Substitutions in a nanobody against a WYL domain-containing protein

The surface this nanobody covers is made mostly of beta strands, on a WYL domain-containing protein from Bacillota. It offers a greasy patch of tryptophan and leucine alongside polar side chains, several of them arginines.

Target sequence: MRIISKPIEMIAWFPTKNQPRPLRFRIQQPDESYQVVQVHRVQEVRKERLAGIDSFVFRCESEIDNQLQLYELKYLIRECRWLLYKM

Starting nanobody: QVQLVESGGGSVQAGGSLRLSCAASGSISSIKMMGWFRQAPGKEREGVAALITEIDYTYYADSVKGRFTVSLDNAKNTVYLQMNSLKPEDTALYYCAAAEDIPNYWGDVSGYDYWGQGTQVTVSA

Backbone model:
Amino acid sequence: MRIISKPIEMIAWFPTKNQPRPLRFRIQQPDESYQVVQVHRVQEVRKERLAGIDSFVFRCESEIDNQLQLYELKYLIRECRWLLYKM
Amino acid sequence: QVQLVESGGGSVQAGGSLRLSCAASGSISSIKMMGWFRQAPGKEREGVAALITEIDYTYYADSVKGRFTVSLDNAKNTVYLQMNSLKPEDTALYYCAAAEDIPNYWGDVSGYDYWGQGTQVTVSA
């Protein structure tokens, strides 16, 4: 997977315990339209501290355009922001 | 303990509609996900639709997307599966399932803690 680190809008669930669960986000296409991506599977979650910045990284899987796509989402804990991290 | 009771199955012609119900009882406040699975003869049980109960967020198998709708009535503790434009391929034993934690994959049978006995749906050509 390649590092992208693109800011995205995310619908996520924050339970009272455990890390947040990413549910659905969208990717802007070159023609400025949006493709909605539902997170079908969260394979792995890790907490990262890089350069003093705490984040959760989610290894995810979705069917996009009838093809299985693996990708990583990153949640920047202090900033409350989501990135499409790797694809 | 959580008990799940399905109802609403039956026989219908292709193109028809059915609504399945799953009444939940017991310690249901701990349930975070509810879903519908189906098993045709000779096939593995597969996920059909599911929802996260607290926020009513839904998942669908591609084969039913646009035709089936899963919904929750919190007042009745009942999950519904509205099945429209039914096809012979939808013939199966349909199961309601519930989980105390969100599974890694919504359609993973092993992620669900409680199961109903199933209700038969038969779609004739």

Every structure and binding verdict here comes from prediction, and none has been measured. Numbering runs sequentially along each chain, without an antibody scheme.

Initially, the binder's CDR2 loop rests I55 on target W13, Y57 on target L23, R24 and Q38, and Y59 on target Q38. In CDR3, I102 lies against target W13 and R21, the next two residues make backbone hydrogen bonds, and Y105 leans on target R41. Each mutant is made from, and compared with, the best design so far, called the incumbent.

The first mutant combines E54->L and Y57->W in CDR2. E54 only grazes target W13, while Y57 hydrogen-bonds to target Q38 and the backbone of target L23. Predicted affinity is greatly reduced, and no reliable binding geometry emerges. Tryptophan is bulkier than tyrosine and lacks its hydroxyl, which may matter, but either substitution could be responsible.

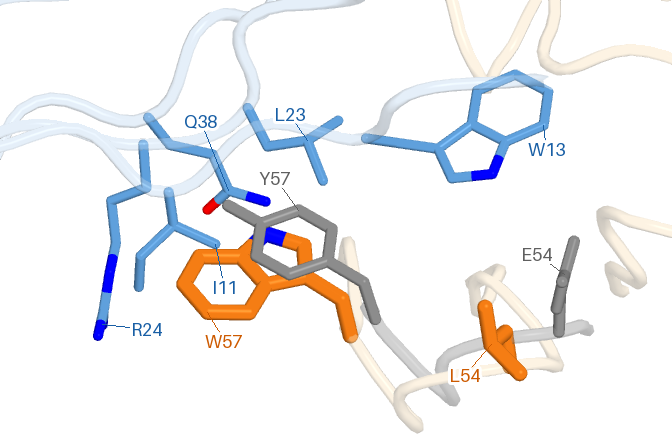
Y57->W and E54->L near target W13, L23, R24 and Q38, with old side chains gray, new ones orange and target residues blue. Each close-up shows one of several predicted models, with close polar atoms joined by dashes; the text follows the consensus of the predictions, so the two can differ.

Y57->H changes the same tyrosine, together with N104->D, at a residue whose backbone bonds to target R21 and V42. Bearing these substitutions, the binder is expected to bind far less strongly. It cannot be placed with confidence. Histidine may be too short to reach the tyrosine's partners, though its effect is not isolated.

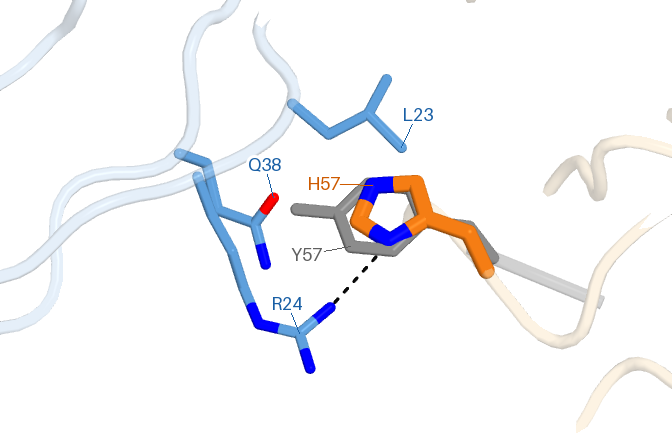
Y57->H beside target L23, R24 and Q38.

Y59->L and Y105->V put aliphatic side chains where rings rest on target Q38 and R41, respectively. Under this pair, modelled binding is far worse. There is no trustworthy complex to inspect, so lost contact area is only a possible cause.

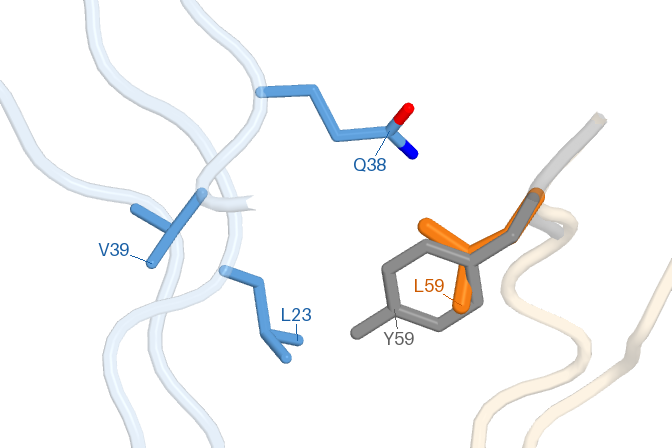
Y59->L, laid onto the incumbent's pose, near target L23, Q38 and V39.

Next come I52->S, at a residue that brushes target L23, and P103->K, where the backbone hydrogen-bonds to target R21. I'd call this pair a heavy loser for predicted binding. The binder finds no settled position. Proline may hold the backbone ready for its bond, and lysine would also bring positive charge toward an arginine.

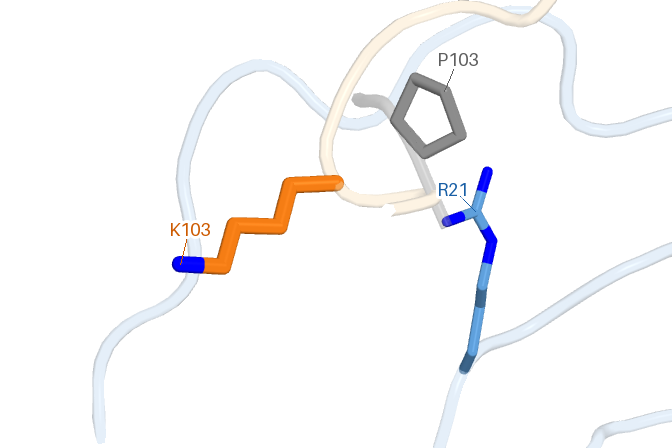
P103->K beside target R21.

Y57->S shrinks the side chain spanning target L23, R24 and Q38, while P103->E replaces the proline bonded to target R21. Computed binding is worse than the incumbent's, and the docking is uncertain. An acid near an arginine looks attractive, but any benefit seems insufficient to offset losing the ring and the proline together.

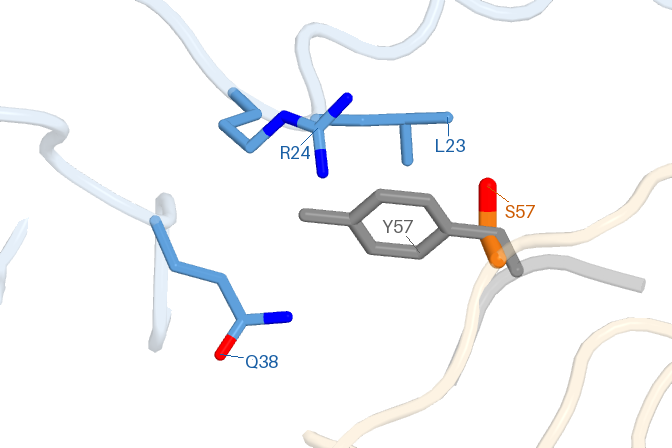
Y57->S, overlaid on the incumbent's pose, with target L23, R24 and Q38.

E54->M and Y59->D alter a glancing contact with target W13 and a ring contact with target Q38. This mutant is predicted to associate far less readily than the incumbent. No convincing interface forms in the model. Aspartate could not supply the tyrosine's broad face, which may be part of the reason.

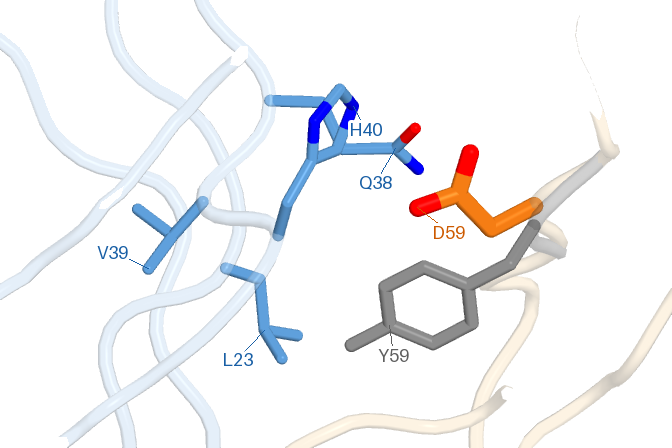
Y59->D, placed in the incumbent's pose, near target Q38, V39 and H40.

I52->K and Y57->I both change neighbours of target L23, the first a marginal contact and the second a close one. Predicted affinity falls steeply, leaving the binder's placement unresolved. A charge beside leucine could be costly, and the isoleucine side chain cannot hydrogen-bond.

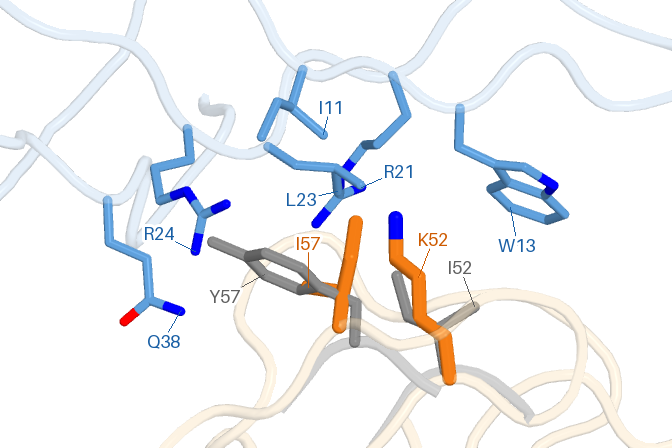
Y57->I and I52->K, superimposed on the incumbent's pose, with target W13, L23, R24 and Q38.

I55->R replaces a side chain lying on target W13, and T58->S trims a residue whose backbone bonds to target Q38. With both, the binder is expected to bind much less strongly, and its orientation is uncertain. Serine retains the backbone groups, so I suspect the arginine more, without proof.

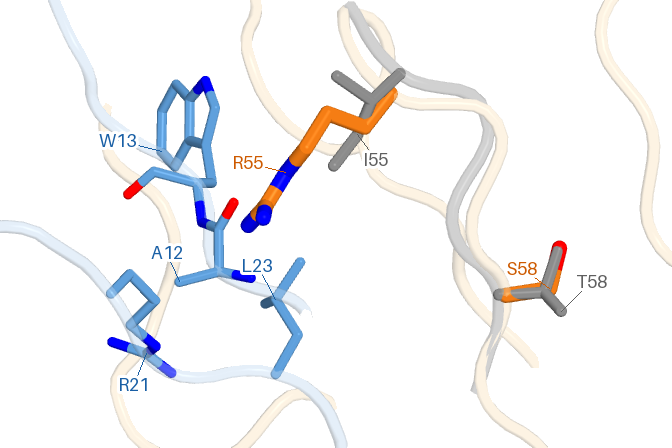
I55->R and T58->S, laid onto the incumbent's pose, near target W13, R21 and L23.

Y59->F removes the hydroxyl from the ring on target Q38, and P103->I replaces the proline bonded to target R21. Under these substitutions, computed binding is far worse, with no dependable structure. This fits a role for proline in shaping CDR3, although the missing hydroxyl could also count.

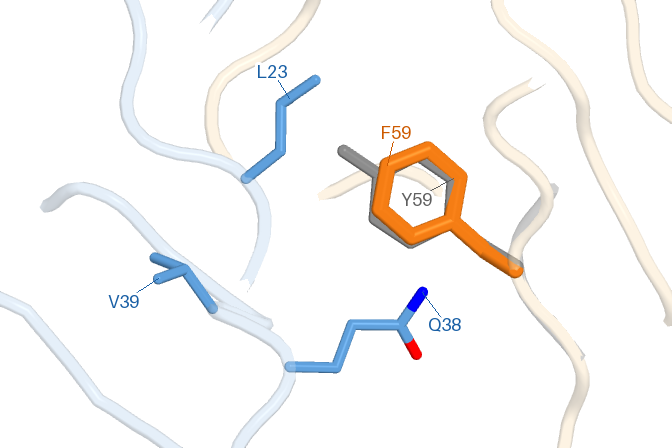
Y59->F, overlaid on the incumbent's pose, with target L23, Q38 and V39.

E54->P changes the glutamate skimming target W13, and I102->L rearranges the side chain against target W13 and R21. I'd call this pair a big winner for predicted binding, and it becomes the incumbent. P54 now sits against the tryptophan, L102 keeps both contacts, and binder D108 gains a salt bridge to target R41. Meanwhile, binder Y57 loses its bond to target L23 and its close fit against target Q38, and binder T58 loses its backbone bond. Leucine and methionine at position 54 appeared in losing pairs, so proline's compact, rigid ring may matter more than greasiness, but the credit cannot be divided.

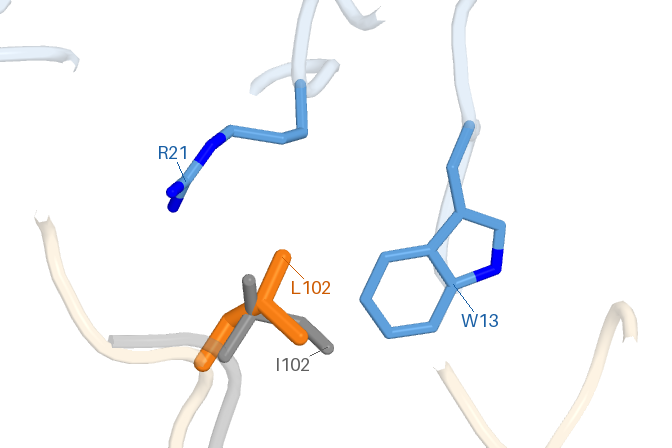
I102->L beside target W13 and R21.

On this new background, I52->V shortens a residue now touching target W13 and L23, and P54->L replaces the proline on target W13. Modelled binding is far worse than the incumbent's, and no clear arrangement emerges. Both substitutions remain hydrophobic, suggesting that this patch is sensitive to shape or loop conformation.

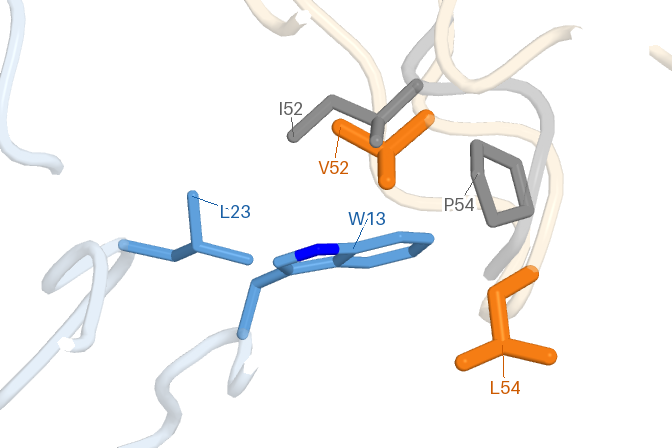
I52->V and P54->L near target W13 and L23.

L102->W enlarges the residue against target W13 and R21, while Y105->R replaces a ring now lying on target H40 and R41. The mutant is predicted to associate far less readily than the incumbent. Its contacts cannot be read reliably, but crowding at position 102 and repulsion between arginines are both plausible.

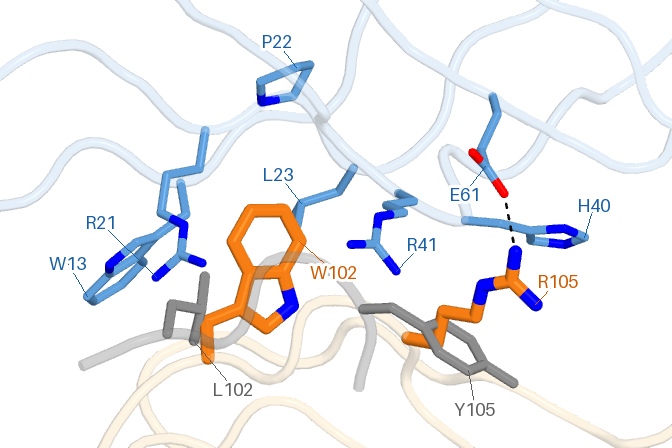
L102->W and Y105->R with target W13, R21, H40 and R41.

N104->R changes the residue whose backbone bonds to target R21 and V42, and Y105->F takes the hydroxyl off the ring on target H40 and R41. Predicted affinity is greatly reduced. R104 keeps both backbone bonds and adds a hydrogen bond to the backbone of target Q43. F105 retains only target R41, however, and binder D108 loses its salt bridge. Positive charge near target R41 may cost more than the new bond returns.

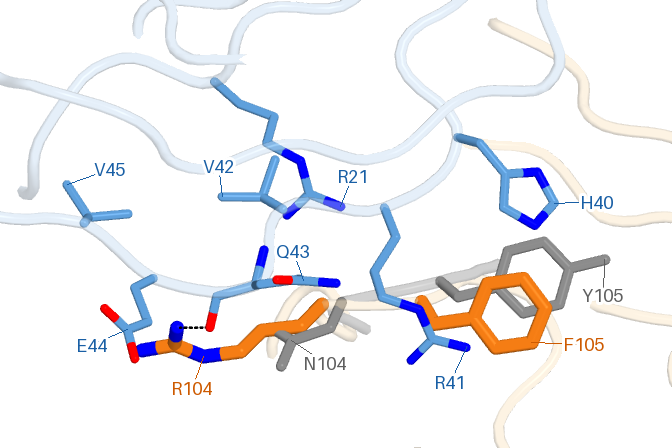
N104->R and Y105->F among target R21, H40, R41, V42 and Q43.

Y59->N and Y105->R replace the ring on target Q38 and the one on target H40 and R41. Bearing both, the binder is expected to bind far less strongly, and the model gives no credible docking. Charge repulsion at position 105 is again a candidate, as is lost contact at position 59.

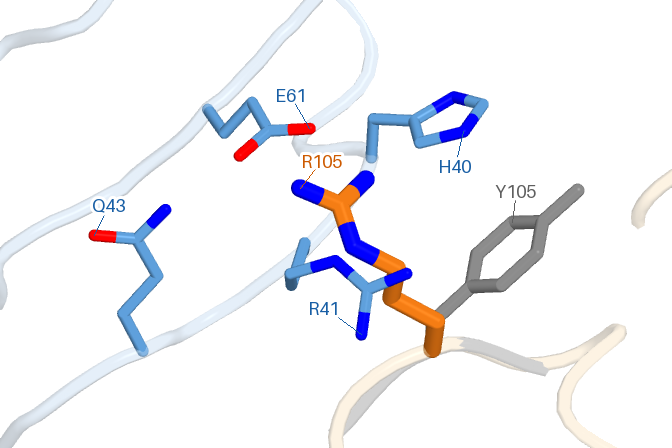
Y105->R, placed in the incumbent's pose, near target H40, R41, Q43 and E61.

Y59->E puts an acid where tyrosine meets target Q38, and L102->W adds bulk where leucine meets target W13 and R21. Under this pair, computed binding is far worse and the complex is poorly defined. Both mutants carrying W102 fare badly, hinting at limited room, though each has a second substitution.

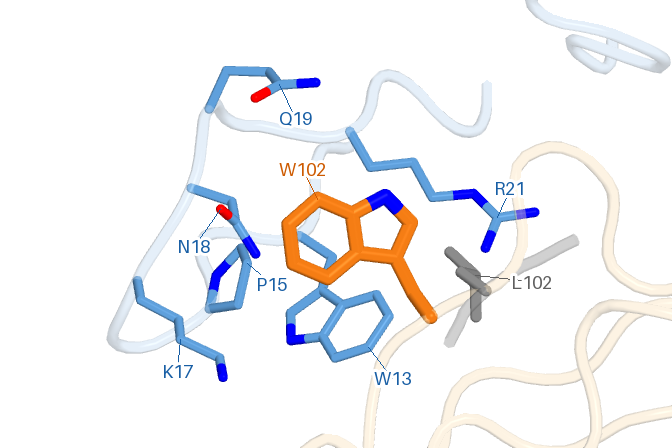
L102->W near target W13, Q19 and R21.

N104->E changes the residue that bonds to target R21 and V42 and nestles against the latter, while W106->Y alters one with no consistent target contact. I'd call the pair a winner for predicted binding, and both are carried forward. E104 preserves the old contacts, reaches target Q43 and forms a salt bridge with target R41. Y106 lightly brushes target H40, which binder Y105 releases. Charge pairing is a likely contributor, consistent with the arginine result. Aspartate here belonged to a losing mutant, but it is shorter and came with Y57->H on an earlier background.

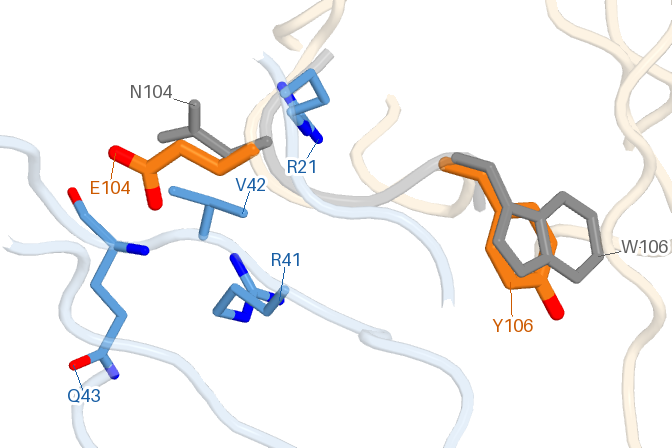
N104->E and W106->Y with target R21, R41, V42 and Q43.

K32->E reverses the charge of a CDR1 residue resting on target W13, and Y105->A cuts the ring on target R41 down to a methyl group. Predicted binding is better than the incumbent's, so both are kept. E32 still touches the tryptophan, A105 meets target H40 and R41, and binder Y106 settles against target H40. Alanine may let the loop sit closer than valine, phenylalanine or arginine would, or the added negative charge may suit this arginine-bearing surface.

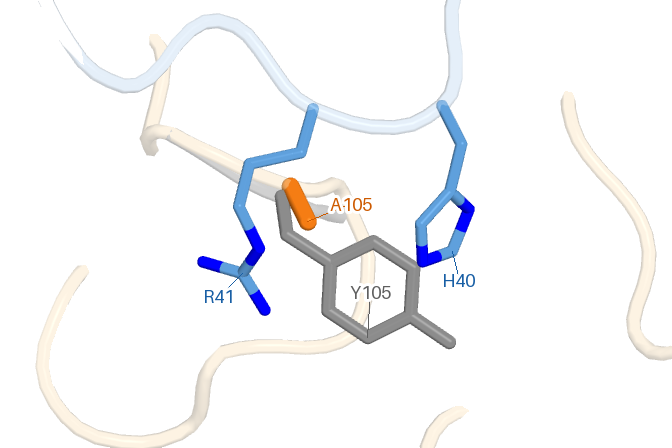
Y105->A beside target H40 and R41.

This last mutant is the best overall, carrying K32->E, E54->P, I102->L, N104->E, Y105->A and W106->Y. It is predicted to bind far better than the start, through a confidently modelled interface in which binder Y57 again lies against target Q38 and the backbone of binder T58 again bonds to it.

Final nanobody: QVQLVESGGGSVQAGGSLRLSCAASGSISSIEMMGWFRQAPGKEREGVAALITPIDYTYYADSVKGRFTVSLDNAKNTVYLQMNSLKPEDTALYYCAAAEDLPEAYGDVSGYDYWGQGTQVTVSA

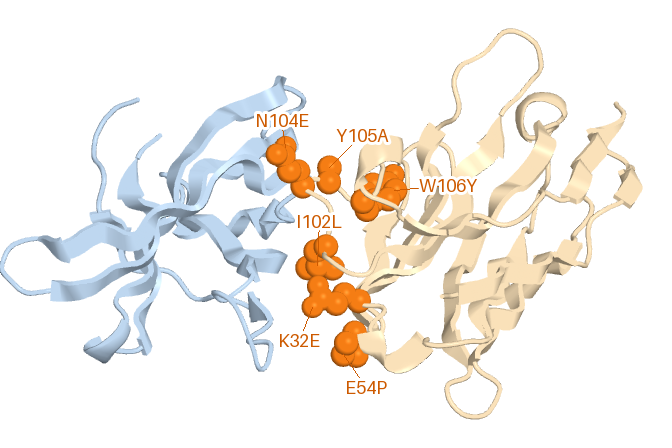
The whole final complex, with the target pale blue, the binder pale orange and side chains that differ from the start as orange spheres.

The predictions favor a binder that surrounds target W13 with compact hydrophobic side chains: I52, P54, I55 and L102, with E32 alongside. They also favor acids at binder positions 104 and 108 to pair with target R41, and a backbone at P103 and E104 that keeps its hydrogen bonds to target R21 and V42. A small residue at binder position 105 followed by tyrosine suits target H40 and R41. Binder Y57 and Y59, which between them cover target L23 and Q38, are best retained, since every mutant changing either is predicted to bind worse.

The same predictions argue against positive charge at binder positions 104 and 105, tryptophan at 102, polar or charged residues at 52 and 55, and replacing the proline at 54 or 103. Because every substitution came with a partner, these preferences are firmer for the combinations than for any single position.